Mutating a nanobody against osmotically-inducible protein Y

The surface covered by the binder was a mostly helical patch of osmotically-inducible protein Y from Pseudoxanthomonas helianthi, together with a short adjoining loop. It mixed alanine, leucine and threonine with charged side chains. The binder was a 117-residue nanobody (VHH), numbered sequentially along its chain. All structures and outcomes here came from computation, and none was measured.

Target sequence: MPQKDSEQPLDDSMITTKVKAEMLAAKDVPGTKIEVKTVNGVVSLTGDVRSQAEADRAAEVARKVKGVANVDASGLKVVPDAGEMPKK

Starting binder: QVQLVESGGGLVQAGDSLRLSCAASGRNVIFAFLGWFRQAPGKERERVASISDLFDRIDYADSVKGRFTISRDNAKRTLYLQMNTLKPEDTAVYYCAALDEDGELYWGQGTQVTVSS

Backbone model:
Amino acid sequence: MPQKDSEQPLDDSMITTKVKAEMLAAKDVPGTKIEVKTVNGVVSLTGDVRSQAEADRAAEVARKVKGVANVDASGLKVVPDAGEMPKK
Amino acid sequence: QVQLVESGGGLVQAGDSLRLSCAASGRNVIFAFLGWFRQAPGKERERVASISDLFDRIDYADSVKGRFTISRDNAKRTLYLQMNTLKPEDTAVYYCAALDEDGELYWGQGTQVTVSS
């Protein structure tokens, strides 16, 4: 869910889906453990990663998706050797 | 209400081939991303191969390039993974995953692939 009301909810939903797809496809990004939300083109990433390098990679992947105005990766938490179970 | 069911796993010897299937049932939704993931004991789940309709792109993990081929049959709502030249390090539970256009991610229950020397 967006943190604030979106002026472009359909575009934001498509951006979210595109970013999610890229997270799942990306090398060395734990895409199954990262949640994605988009409000007015600003993508927020939350979840567990194993290193700052993984967090930086995830933000870079998100930033390259068309329609993304900015990426807020502050919700990514570095948890070395995080659990093996998929989210949800 | 989408269900994914994997099949085709088993015990094989190194060098053998297997073909995995993932059948979708339930609500007839369009998938924006389809993928195969695998998880070996004590390891995190990793992406093996994926099809992204959003980017018209197929991706493979470096460890399986040239040996595995992902494909699908939209009429049958089935995703496939052809695994050739299997190695012991391919041993894992294989899961299919599907992302719909609303961003909802679905997982199958998995099928075991065991490759002995």

Each variant carried one mutation and was compared with the reference, the best design up to that point.

With L99Q, in CDR3, the predicted association with the target deteriorated sharply. The binder's leucine had rested against target T17, K20 and A21, whereas the glutamine variant could not be placed reliably. A polar amide probably suited this nonpolar contact poorly.

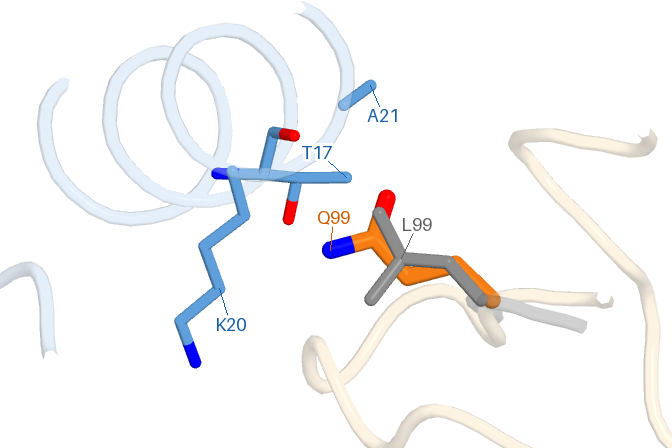
L99Q near target T17, K20 and A21, with the old side chain in gray, the new one in orange and target residues in blue. The close-ups each come from a single predicted structure, whose polar contacts are dashed; the text goes by what most predictions agree on, which may be fewer bonds.

The S52L variant, in CDR2, gained predicted affinity. Serine had only grazed target A21, while leucine lay against target E22 and A25, plausibly filling spare room with nonpolar surface. Binder L54 lost contact with target T17 and K18, and binder F55 with K18, but the gain came nonetheless. S52L entered the reference.

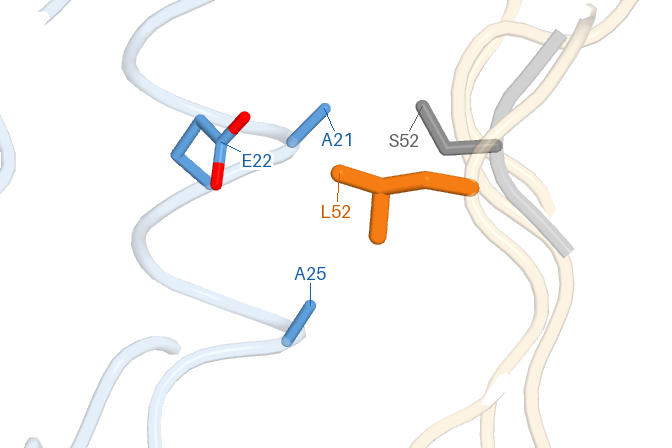
S52L with target A21, E22 and A25.

Variant F33I, in CDR1, was computed to bind far more loosely than the reference. The aromatic ring had spanned target A21, L24 and A25, and isoleucine reached only A21. Binder E101 picked up a backbone hydrogen bond to target S13, which apparently could not make up for uncovering the hydrophobic patch.

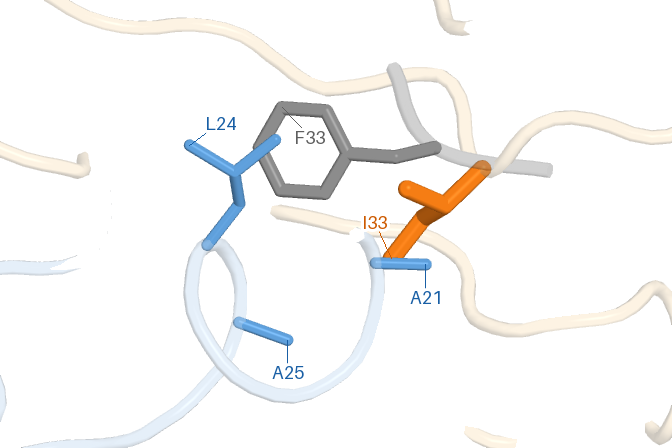
F33I with target A21, L24 and A25.

With E101D, in CDR3, the binder was predicted to grip the target about as well as before. Glutamate had made a backbone hydrogen bond to target T17, which aspartate merely brushed. That bond may have contributed little. The reference kept its glutamate.

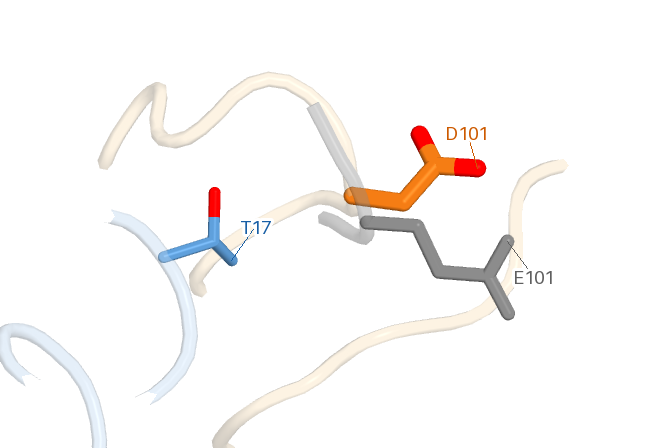
E101D with target T17.

With L99Q, now on the S52L background, the modelled association again deteriorated sharply. This time glutamine could be placed: it still met target K20 and A21, and a hydrogen bond to the backbone of T17 replaced leucine's packing there. Binder G103 lost its backbone hydrogen bond to target K20. The new polar contact seemed a poor trade for leucine's fit.

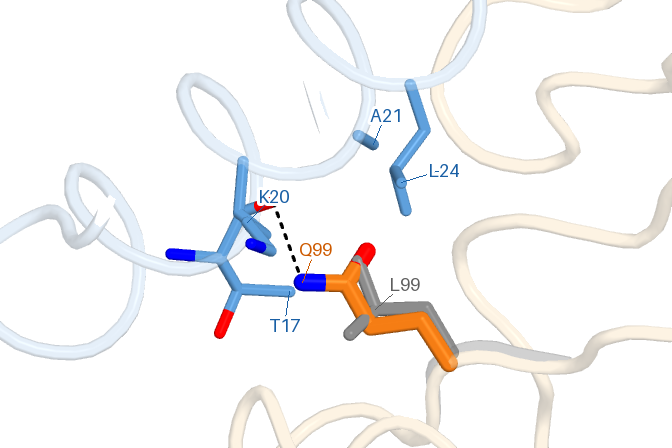
L99Q with target T17, K20, A21 and L24.

The L99I variant lost predicted affinity. Isoleucine kept target K20 and A21 but touched L24 in place of T17. Since the two side chains are equal in size and similarly hydrophobic, the position appeared to care about shape too, and isoleucine branches closer to the backbone.

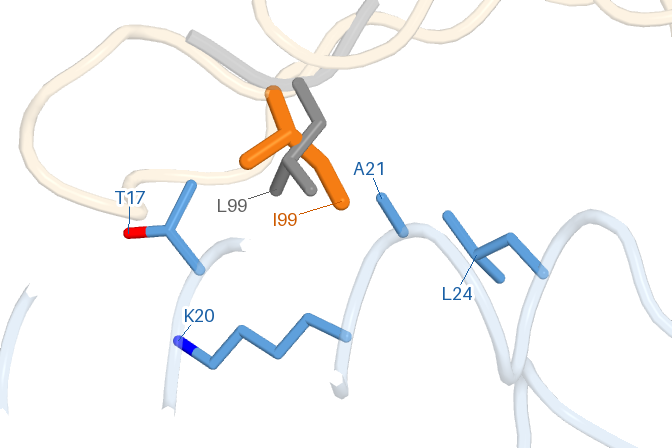
L99I with target T17, K20, A21 and L24.

Variant G103R, in CDR3, was computed to be looser than the reference. Glycine's backbone hydrogen bonds to target T17 and K20 gave way to arginine lying along T16 and T17. Binder L99 lost target T17, while binder F55 gained target E22. A long, charged side chain may have disturbed the loop's close approach to the helix.

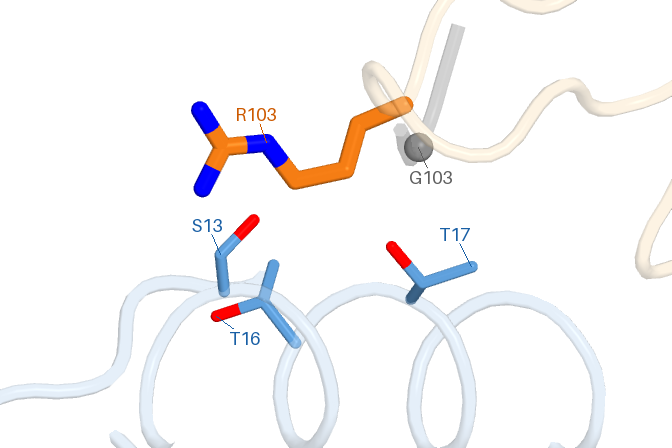
G103R with target S13, T16 and T17.

With G103T, the predicted grip stayed about the same. In place of glycine's backbone bonds, threonine hydrogen-bonded to target T17 and leaned on K20, which perhaps made an even exchange. Binder L99 again lost target T17, so that loss alone was unlikely to explain the arginine result. The mutation was not retained.

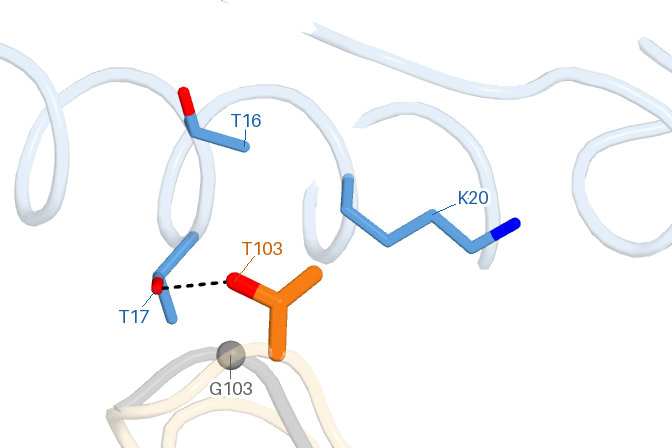
G103T with target T16, T17 and K20.

With D100L, in CDR3, the predicted association deteriorated. Aspartate and leucine each made only glancing contact with target T17, so the contacts did not explain the result.

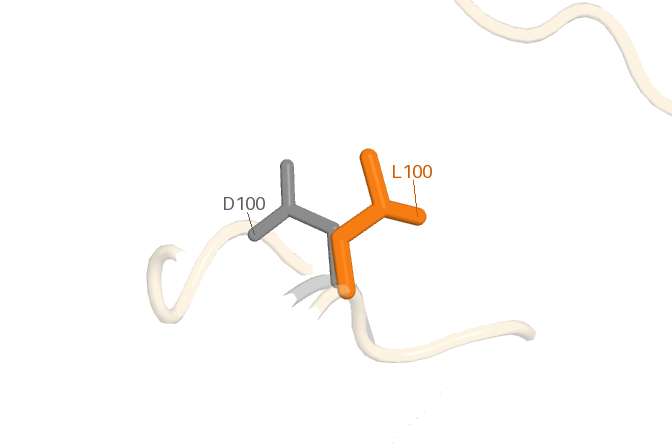
D100L, with no target residue close enough to be drawn.

The S50R variant, in CDR2, lost a great deal of predicted affinity. Serine had sat just within reach of target A25, and with arginine no dependable arrangement of the complex emerged. There may have been too little room for a large, charged group.

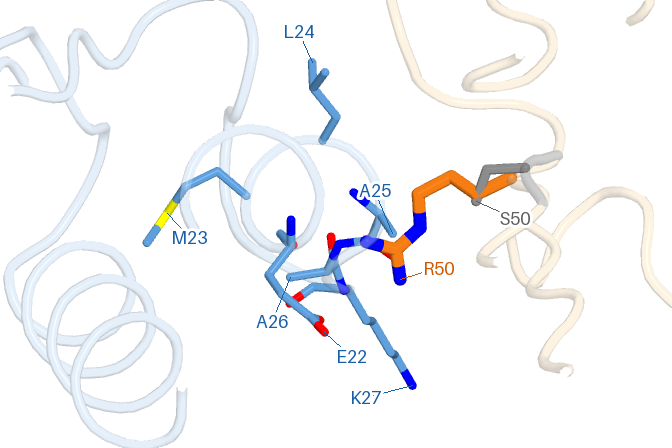
S50R laid onto the earlier design's pose, with target E22, M23, L24, A25, A26 and K27.

Variant R57F, in CDR2, was modelled as looser than the reference. Arginine had formed a salt bridge with target E22, whereas phenylalanine found no lasting partner, and binder L52 also lost E22. The likeliest cost was the missing charge pair, which an aromatic ring cannot supply.

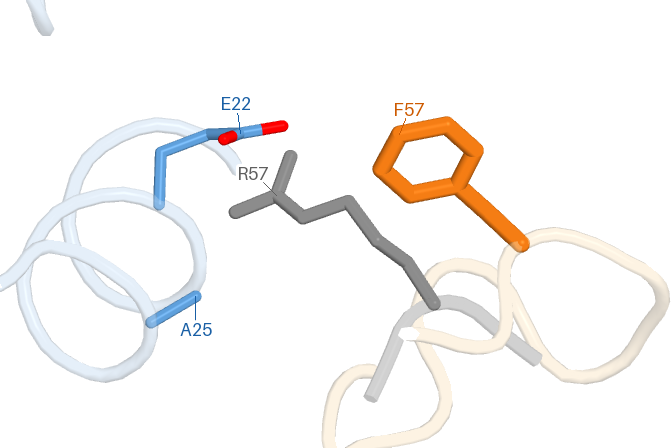
R57F with target E22 and A25.

With L99K, the binder was predicted to grip the target far worse. Leucine's contacts with target T17, K20 and A21 had no counterpart to inspect, because the lysine variant's placement was too uncertain. A positive charge at a nonpolar contact, next to the target's own K20, was a plausible cause.

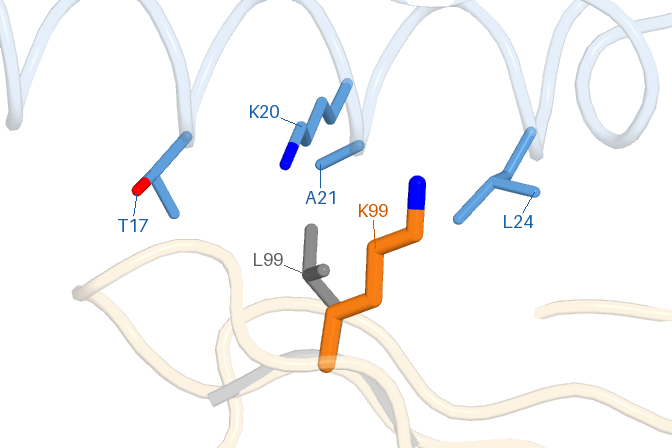
L99K laid onto the earlier design's pose, with target T17, K20, A21 and L24.

With F33R, the computed association deteriorated severely, and the model gave no trustworthy binding arrangement. Phenylalanine had covered target A21, L24 and A25, none of which offers a charged partner for arginine. Together with F33I, this suggested a need for a side chain both broad and nonpolar.

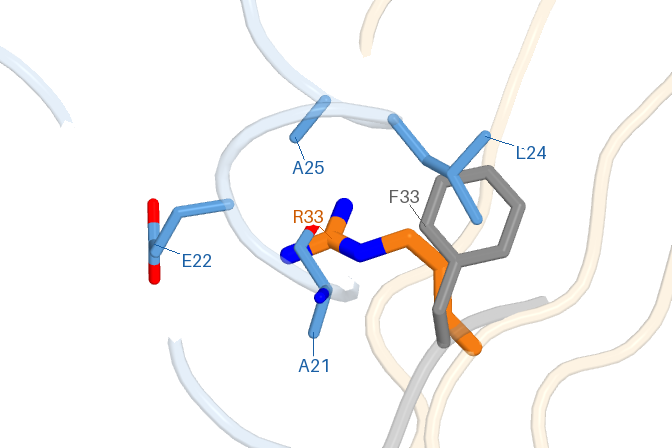
F33R with target A21, E22, L24 and A25.

The L99P variant lost much of its predicted affinity. Proline touched target K20 and L24 but gave up leucine's contacts with T17 and A21. Binder G103 lost its backbone hydrogen bonds to target T17 and K20, while binder E101 gained one to target S13. Proline restricts the backbone and may have reshaped CDR3.

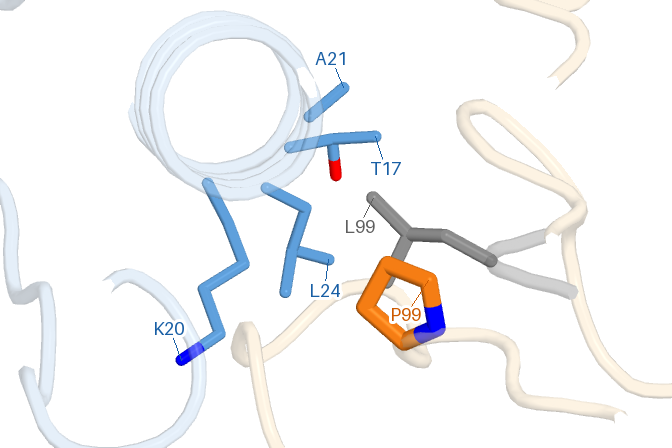
L99P with target T17, K20, A21 and L24.

Variant G103D was predicted to be looser than the reference. Aspartate pressed against target T16 and K20 without forming a salt bridge to the lysine. Glycine's backbone hydrogen bonds were gone, and binder L99 lost target T17. With charges of both signs faring worse, the position seemed to prefer a neutral residue.

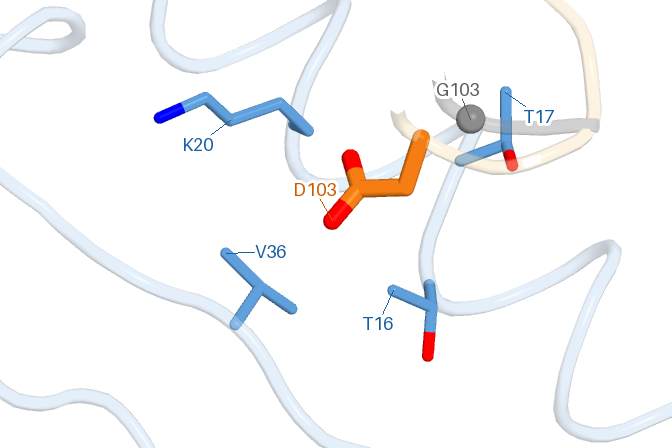
G103D with target T16, T17, K20 and V36.

With S50W, the modelled grip weakened. Tryptophan made fuller contact with target A25 than serine had, and binder R47 gained a hydrogen bond to the backbone of target A26. However, binder F37 lost target T32, binder L52 lost target E22, and the salt bridge from binder D62 to target K27 broke. As with arginine here, bulk was the probable trouble.

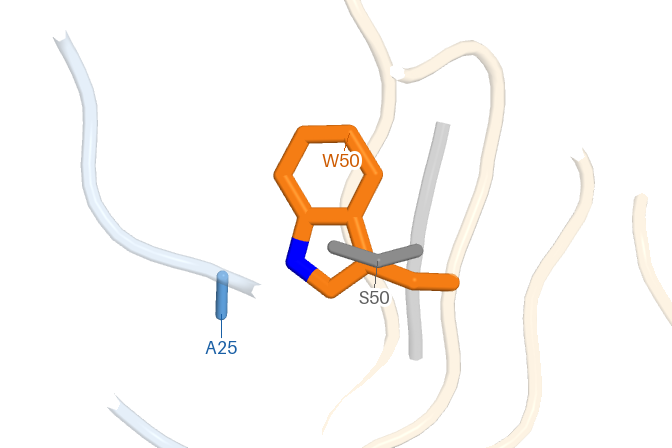
S50W with target A25.

With G103A, the predicted association improved. Alanine only skimmed target T16 and T17, and glycine's backbone hydrogen bonds to T17 and K20 were not seen, so the contacts did not account for the gain. A methyl group may have steadied the loop without the bulk or charge of the earlier replacements. G103A joined S52L in the reference.

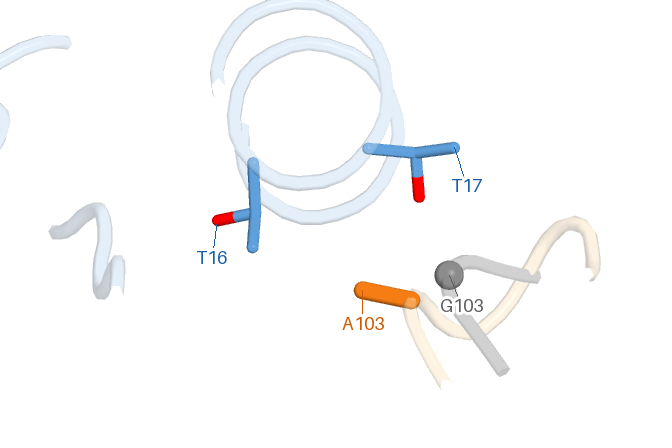
G103A with target T16 and T17.

The L54Y variant, in CDR2, kept roughly the same predicted affinity. In the new reference, leucine was back against target K18, and tyrosine extended that contact to T17. Extra surface alone seemed to offer little here, and the mutation was not carried forward.

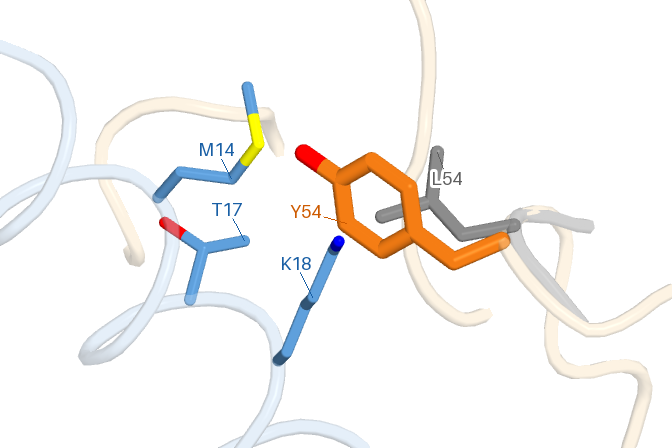
L54Y with target M14, T17 and K18.

Variant L54E was computed to be tighter than the reference. Where leucine had simply rested on target K18, glutamate formed a salt bridge with it, although binder L52 lost target E22. Pairing with the lysine's charge was apparently worth more than covering it with leucine or tyrosine. L54E was kept.

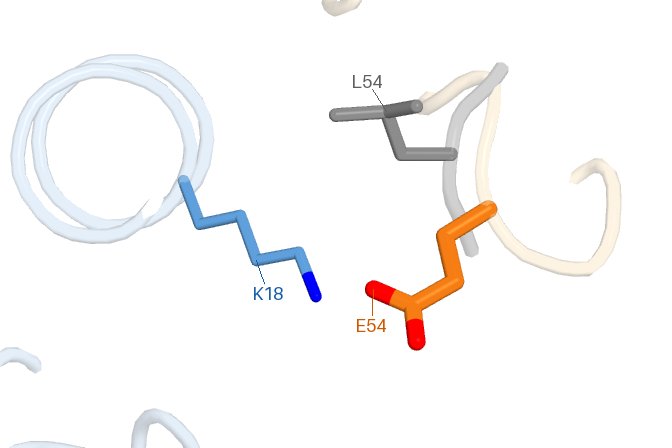
L54E with target K18.

The best design overall combined S52L, G103A and L54E, and was predicted to bind far better than the starting nanobody. Its interface was modelled with confidence, and in that model binder A103 both touched target T17 and made a backbone hydrogen bond to it.

Final binder: QVQLVESGGGLVQAGDSLRLSCAASGRNVIFAFLGWFRQAPGKERERVASILDEFDRIDYADSVKGRFTISRDNAKRTLYLQMNTLKPEDTAVYYCAALDEDAELYWGQGTQVTVSS

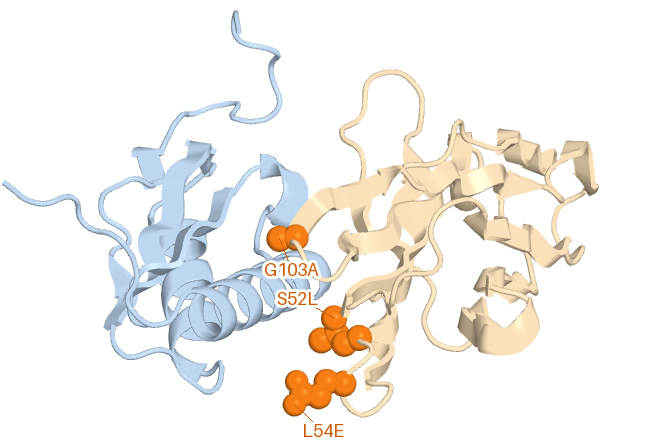
The whole final complex, with the target in pale blue, the binder in pale orange and the side chains that differ from the start as orange spheres.

The predictions favored a binder that covered the target's A21, L24 and A25 patch with well-fitted nonpolar side chains. Phenylalanine at binder position 33 and leucine at 99 outperformed every replacement tried, and leucine at 52 added to that cover. Around the patch they favored complementary charges: glutamate at binder position 54 for target K18, and arginine at 57 for target E22. Salt bridges from binder E44 to target K33 and from binder D62 to target K27 were also present, as were contacts from binder F37, R47, L105 and W107, but none of these residues was mutated.

The predictions also favored small, neutral residues at two positions, with serine preferred at binder position 50 and alanine at 103. They weighed against bulk at 50, charge at 103, a smaller or charged side chain at 33, and polar, charged or differently shaped replacements at 99. Replacing binder D100 with leucine was also disfavored, for reasons the contacts left open.